The target is large ribosomal subunit protein uL18 from Bacteria; the sequence shown may be only one domain of it.

Target sequence: MAQNVRKRRWLRRKKKTAKKLRASERTRLVVYRSSKHMYAQLVDSASGRTITSLSTRSPSIRAGLKSTKDVTAARRVGEAIAQLALERDIREVDFNRNGFVFTGRVQAVADGAREGGLRF

Starting nanobody (VHH), residues numbered sequentially along the chain: QVQLQESGGGLVQAGGSLKLSCTASGLLSSFKRVGWFRQIARKKREFVASISSSVGLTNYLDSVKGRFIISRDDAKNTLYLQMNSLKPEDTAVYYCAAQEEPRAFRRADEIDYWGQGTQVTVSS

Predicted structure:
Amino acid sequence: MAQNVRKRRWLRRKKKTAKKLRASERTRLVVYRSSKHMYAQLVDSASGRTITSLSTRSPSIRAGLKSTKDVTAARRVGEAIAQLALERDIREVDFNRNGFVFTGRVQAVADGAREGGLRF
Amino acid sequence: QVQLQESGGGLVQAGGSLKLSCTASGLLSSFKRVGWFRQIARKKREFVASISSSVGLTNYLDSVKGRFIISRDDAKNTLYLQMNSLKPEDTAVYYCAAQEEPRAFRRADEIDYWGQGTQVTVSS
């Protein structure tokens, strides 16, 4: 019952964030946070389609980590998605925190993405 | 100016192993990303592996995944490439590579510094 209220609030924040970003022509960097994993994807603004995605489920991101739900893992996700973006000549993105509060793991993804060469 | 120096190349039979080393005149940890390229005779340099300084994120060429392991030892200021299960097609000159600014590491023209190269020859 409490999880349904939290999910509905999260869905409202997610819809609000997506509405703000629809006017942008930049590729969107969208994050999703679950209890065990952190996800990131690049989304083409014109089509709304996912260009590429990755997460802490990937063996290459998990290698040598003790946890997939800490800020170190999230920082790796940010660096990794930045490398995929740069390979596609994408340097500037709109960061979409996807209704999540910009702290902890969400902030770590952003920090890793900036460190990896993305601008936002 | 930054200087990178590879060592550990040589002749090895197919299925064998070899460990390459790279040292720098400055701290390797000061680069955003360091890694290895290789040049098969008369071809352009191709990406092999990289590792980031921030969180140690590794990337590999698909054909070497599971066989090659990139690592670094900050105390020795040394980058390594452990090459296992070597195949004749791995025969190449291997180059240490480094980037100061984060760019697409997989592209040779985005690399800031190169070593002199070390020959690896895998006989069948």
């Amino acid at each position: 019952m409490a999880q349904n209220v939290r999910k509905r609030r999260w869905l409202r924040r997610k819809k609000k964030t997506a509405k703000k970003l629809r006017a942008s022509e930049r590729t969107r960097l969208v994050v999703y946070r679950s209890s065990k994993h952190m996800y990131a994807q690049l989304v083409d603004s014109a089509s709304g389609r996912t260009i590429t995605s990755l997460s802490t489920r990937s063996p290459s991101i998990r290698a040598g980590l003790k946890s997939t739900k800490d800020v170190t893992a999230a920082r790796r996700v940010g660096e990794a998605i930045a490398q995929l973006a740069l390979e596609r000549d994408i340097r500037e993105v709109d960061f979409n925190r996807n209704g999540f509060v910009f702290t902890g793991r969400v902030q770590a993804v952003a920090d890793g993405a900036r460190e990896g060469g993305l601008r936002f | 100016q930054v200087q990178l120096q590879e060592s550990g190349g040589g002749l090895v039979q197919a299925g064998g192993s070899l460990k390459l080393s790279c040292t720098a005149s400055g701290l390797l940890s000061s680069f955003k990303r360091v890694g290895w390229f290789r040049q098969i005779a008369r071809k352009k340099r191709e990406f092999v592996a990289s590792i980031s300084s921030s969180v140690g994120l590794t990337n590999y060429l698909d054909s070497v995944k599971g066989r090659f392991i990139i690592s670094r030892d900050d105390a020795k200021n040394t980058l390594y490439l452990q090459m296992n299960s070597l195949k004749p097609e791995d025969t190449a000159v291997y180059y240490c590579a480094a980037q100061e600014e984060p760019r697409a590491f997989r592209r040779a023209d985005e690399i800031d510094y190169w070593g002199q190269g070390t020959q690896v020859t895998v006989s069948s």

The structures, and every gain, loss or lack of change in binding described below, are computed estimates, not measurements.

The first step made the change R103W in CDR3 of the starting binder. Arg103 met the target through its backbone, which hydrogen-bonded to the target's Gln83; its side chain had no listed contact. Predicted binding was greatly reduced, and the starting design remained the incumbent. The model could not place Trp103 reliably against the target. Tryptophan is bulky and flat where arginine is long and flexible, so it may have disturbed the loop that positioned that backbone contact.

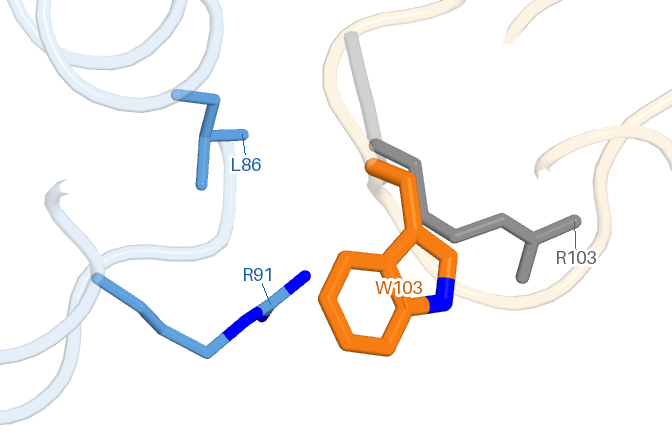
R103W, with the old side chain in gray, the new one in orange and the target's Leu86 and Arg91 in blue. Here and below, any dashes link polar atoms that lie close in one sampled model; the text follows the consensus of the predictions, so the two can differ.

Next came a double change in CDR3, A104Y/R107H. Ala104 packed against the target's Leu86. Arg107 did two jobs: its side chain hydrogen-bonded to the backbone of the target's Glu87 and formed a salt bridge with Asp89. The predicted effect was strongly negative, so the incumbent stood. Neither new side chain received a trustworthy position. Tyrosine is far larger than alanine, and histidine carries a weaker positive charge than arginine; either could have hurt, and the step cannot separate them.

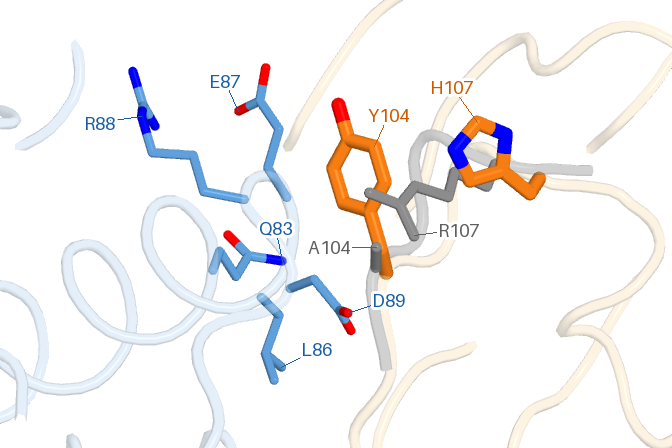
A104Y/R107H, drawn with the target's Gln83, Leu86, Glu87, Arg88 and Asp89.

The third step was P102Y, also in CDR3. Pro102 rested against Gly116 and Gly117 of the target, a spot where the target has no side chains to speak of. The modelled interaction got weaker, though not as drastically as in the two steps before, and the change was dropped. Tyr102 had no dependable modelled position. A plausible reason is size: compact proline fits beside two glycines more easily than a large aromatic ring.

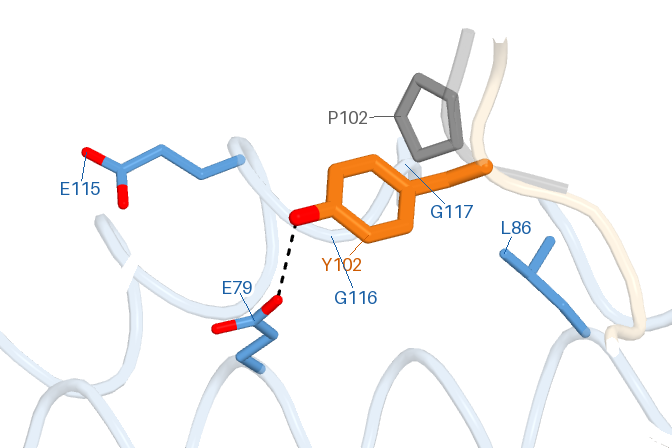
P102Y, drawn with the target's Glu79, Leu86, Glu115, Gly116 and Gly117.

Attention moved to CDR1 with R33N. Arg33 formed a salt bridge with the target's Glu79 and packed on Gln83. Predicted affinity rose, and the Asn33 design became the incumbent. This is surprising on paper, because Asn33 made only slight contact with Gln83 and the salt bridge was gone. Elsewhere, the binder's Leu57 now packed on Gln83, while Arg106 exchanged its salt bridge with Glu87 for a backbone hydrogen bond to the same residue, and Ala104 lost its packing on Leu86. This mixture of gains and losses does not explain the improvement.

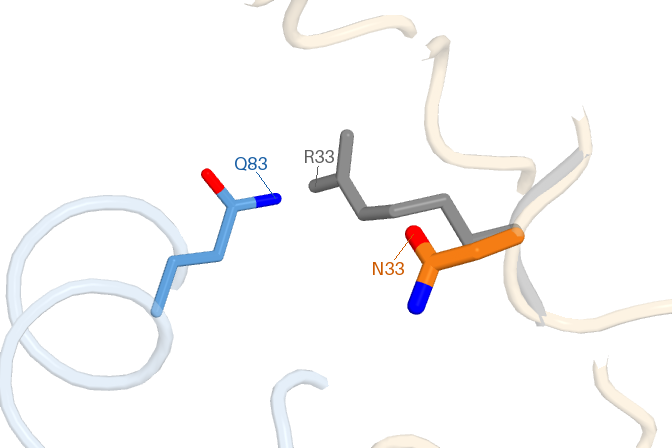
R33N, with the old binder laid onto the new pose and the target's Gln83 drawn.

The following step paired a CDR2 change with a CDR3 change: L57R/F105L. In the incumbent, Leu57 packed on the target's Arg76, Ala80 and Gln83, whereas Phe105 only grazed Glu87. Predicted affinity was much lower, and both changes were discarded. Neither replacement could be placed with confidence. Arg57 would have brought a positive charge close to the target's Arg76, where repulsion is likely, but the simultaneous change at 105 leaves the blame unassigned.

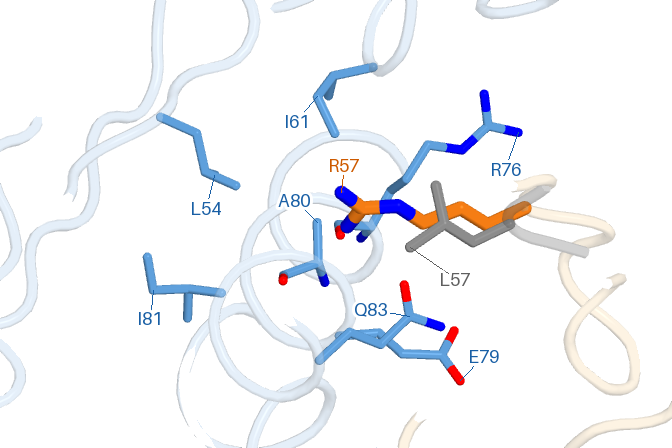
L57R, with the variant laid onto the earlier design's pose and the target's Leu54, Ile61, Arg76, Glu79, Ala80, Ile81 and Gln83 drawn.

V55T came next, in CDR2. Val55 packed on three target residues, Arg75, Arg76 and Glu79. The predicted effect was positive, and Thr55 was carried forward. It kept all three packing contacts while its side chain hydrogen-bonded to Glu79 and its backbone to Arg76 and Glu79. Threonine is close to valine in size but carries a hydroxyl, which probably let it add polar contact without giving up the fit. Nearby, Ser54 switched its hydrogen bond from Glu79 to Arg75, Leu57 lost its packing on Gln83, and Arg106 recovered its salt bridge with Glu87 in place of its backbone bond.

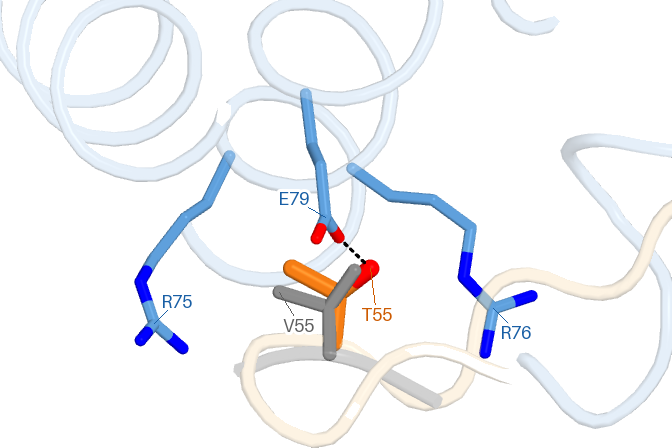
V55T, drawn with the target's Arg75, Arg76 and Glu79.

The same position was altered again in T55I/R107F. Thr55 had the contacts just described; Arg107, in CDR3, hydrogen-bonded to the backbone of Glu87, packed on that residue and formed a salt bridge with Asp89. Predicted binding fell steeply, and the incumbent was kept. No reliable arrangement emerged for Ile55 or Phe107. Isoleucine lacks threonine's hydroxyl and phenylalanine lacks arginine's charge, so polar contacts were open to loss at both sites, with no way to say which mattered more.

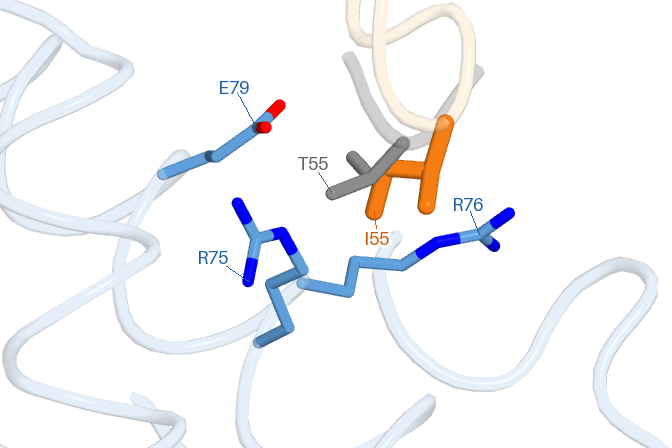
T55I, drawn with the target's Arg75, Arg76 and Glu79.

T55G tested position 55 alone, removing the side chain that packed on Arg75, Arg76 and Glu79 and hydrogen-bonded to Glu79. The modelled interaction became far weaker, and Thr55 stayed. Gly55 held no lasting contact with the target, and two neighbors lost theirs: Ser52 its hydrogen bond to Glu79, and Ser54 its hydrogen bond to Arg75. Glycine has no side chain to pack or hydrogen-bond, and it makes a loop more flexible, which may account for the wider loss.

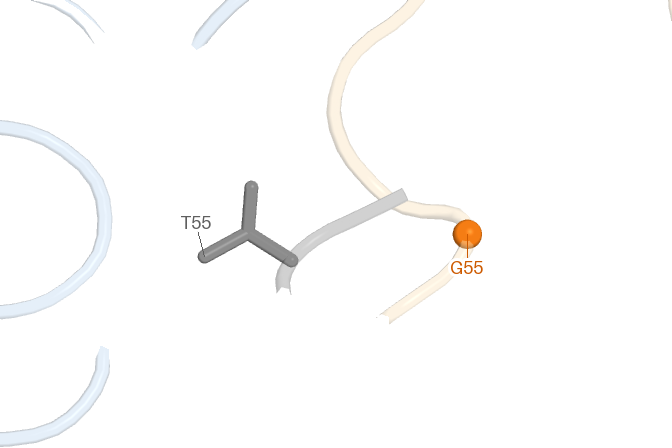
T55G, with the old binder laid onto the new pose; no target residue is close enough to be drawn.

With P102K, the work returned to the CDR3 proline that sat against the target's Gly116 and Gly117. Predicted affinity dropped sharply, so Pro102 remained. Yet Lys102 gained contacts: its side chain hydrogen-bonded to the backbone of Arg114 and Glu115, its backbone bonded to Arg91, and it packed on Glu115, Gly116 and Gly117. Ser54 also moved its hydrogen bond from Arg75 back to Glu79. The contacts do not explain the drop, and they show that a longer list need not mean a better prediction.

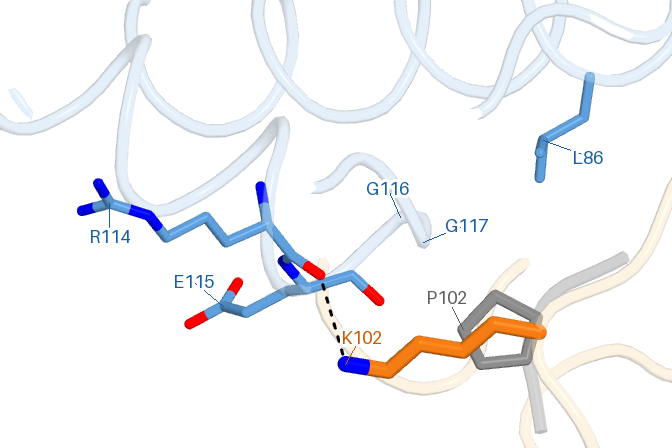
P102K, drawn with the target's Leu86, Arg114, Glu115, Gly116 and Gly117.

L57Q then changed the CDR2 leucine by itself. Leu57 packed on Arg76, Glu79 and Ala80 of the target. Predicted binding was again much reduced, and the incumbent kept its leucine. Gln57 had no confident placement. Glutamine is similar in length but polar, so it probably gave up the greasy packing that leucine offered.

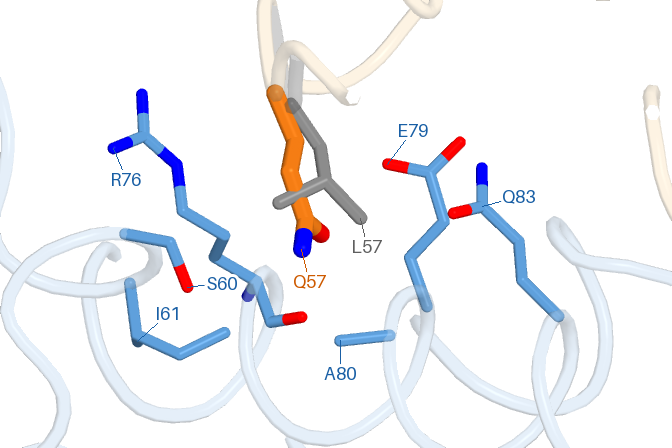
L57Q, with the variant laid onto the earlier design's pose and the target's Ser60, Ile61, Arg76, Glu79, Ala80 and Gln83 drawn.

Another double change followed: S52T in CDR2 with I111Y in CDR3. Ser52 hydrogen-bonded to the target's Glu79, while Ile111 had no steady contact with the target. Predicted affinity was higher, and the pair entered the incumbent together. Thr52 kept the hydrogen bond and also packed on Glu79, as its extra methyl group would allow; Tyr111 still had no steady contact. Elsewhere, Leu57 and Phe105 now packed on Gln83, and Phe105 gained a backbone hydrogen bond to Glu87, while Ser54 lost its bond to Arg75 and Arg107 its bond to the backbone of Glu87. Thr52 has the visible contacts, but the two changes were never tested apart.

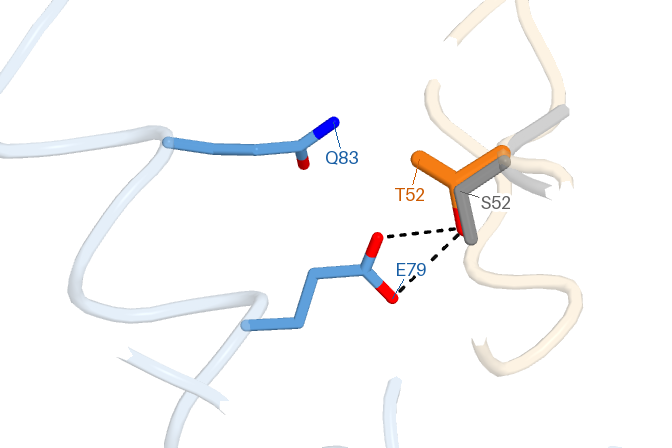
S52T, drawn with the target's Glu79 and Gln83.

F105Y addressed the CDR3 phenylalanine, which packed on the target's Gln83 and Glu87 and hydrogen-bonded to Glu87 through its backbone. Predicted binding was essentially unchanged, and Phe105 was retained. Tyr105 reproduced every one of those contacts. The two rings are nearly alike, and the added hydroxyl found no listed partner.

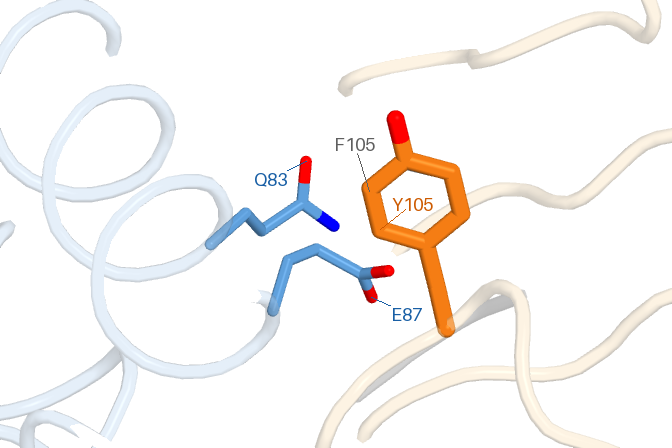
F105Y, drawn with the target's Gln83 and Glu87.

In T52F, the CDR2 threonine that hydrogen-bonded to Glu79 and packed on it was replaced by phenylalanine. The predicted effect was strongly negative, and Thr52 stayed in place. Phe52 packed on both Glu79 and Gln83 but no longer hydrogen-bonded to Glu79, since its side chain has no polar group. Lys32 gained a salt bridge with the target's Glu115, while Ser54 lost its hydrogen bond there. The likeliest reason is that greasy packing was a poor substitute for a polar contact with a charged residue.

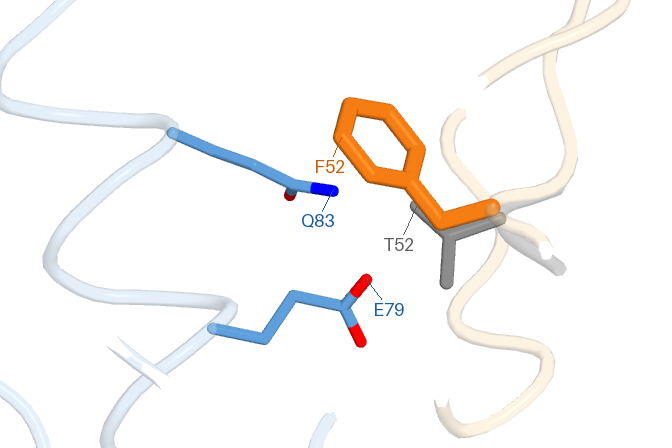
T52F, drawn with the target's Glu79 and Gln83.

F105I replaced the same CDR3 ring, with its packing on Gln83 and Glu87 and its backbone bond to Glu87, by a branched aliphatic side chain. Predicted affinity neither rose nor fell appreciably, and the incumbent was unaltered. Ile105 preserved the packing on Gln83 and the backbone bond but not the packing on Glu87, and Arg106 lost its salt bridge with Glu87. An aromatic ring therefore seems dispensable here.

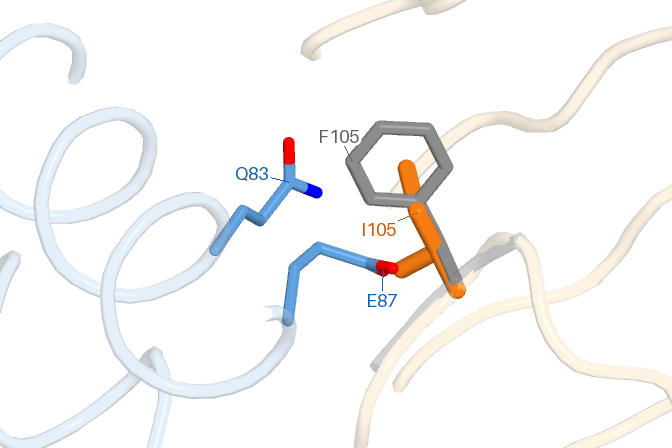
F105I, with the old binder laid onto the new pose and the target's Gln83 and Glu87 drawn.

T52D put an acid where Thr52 hydrogen-bonded to and packed on Glu79. The modelled interaction was much weaker, and the change was rejected. Asp52 could not be positioned with confidence. Two negative charges, Asp52 and the target's Glu79, would be expected to repel each other.

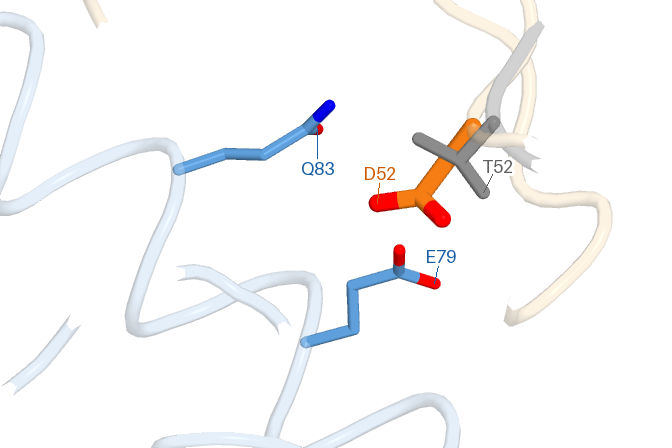
T52D, with the variant laid onto the earlier design's pose and the target's Glu79 and Gln83 drawn.

The overall best was therefore the design from the S52T/I111Y step, which also carried R33N and V55T. Its predicted binding was far better than the starting design's, and its modelled interface was confident.

Best design: QVQLQESGGGLVQAGGSLKLSCTASGLLSSFKNVGWFRQIARKKREFVASITSSTGLTNYLDSVKGRFIISRDDAKNTLYLQMNSLKPEDTAVYYCAAQEEPRAFRRADEYDYWGQGTQVTVSS

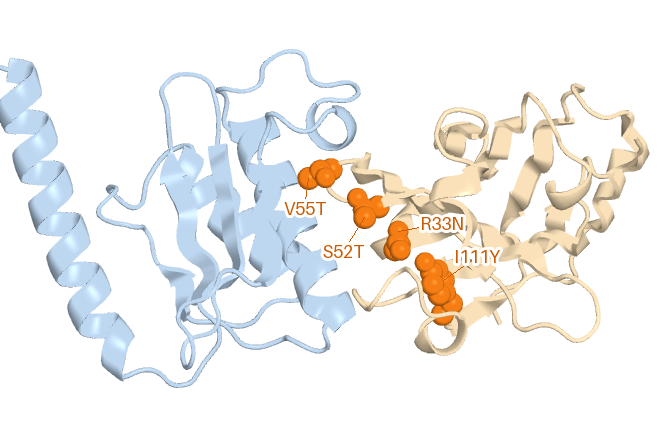
The whole final complex, with the target in pale blue, the binder in pale orange and the side chains that differ from the start as orange spheres.

For this face of uL18, the predictions favor a CDR2 that combines small hydroxyl-bearing side chains with one greasy one. Position 55 did best with threonine, which both packs and hydrogen-bonds; glycine lost badly. Position 52 wants a small hydroxyl side chain facing Glu79, not a bulky ring or a negative charge, though the gain from threonine over serine is entangled with I111Y. Position 57 calls for leucine: glutamine failed alone, and arginine failed alongside F105L.

In CDR3, the predictions favor keeping Pro102 beside the target's glycines, since both tyrosine and lysine did worse, and keeping Arg103 over tryptophan. Arg106 and Arg107 offer positive charge to Glu87 and Asp89; 106 was never changed, and 107 only in losing pairs, so their importance is likely but unproven. Position 105 is tolerant, accepting phenylalanine, tyrosine or isoleucine about equally. In CDR1, asparagine was preferred to arginine at 33 for reasons the contacts do not reveal. The things to avoid are acids near Glu79, polar or charged replacements for Leu57, and the assumption that more contacts must mean tighter predicted binding.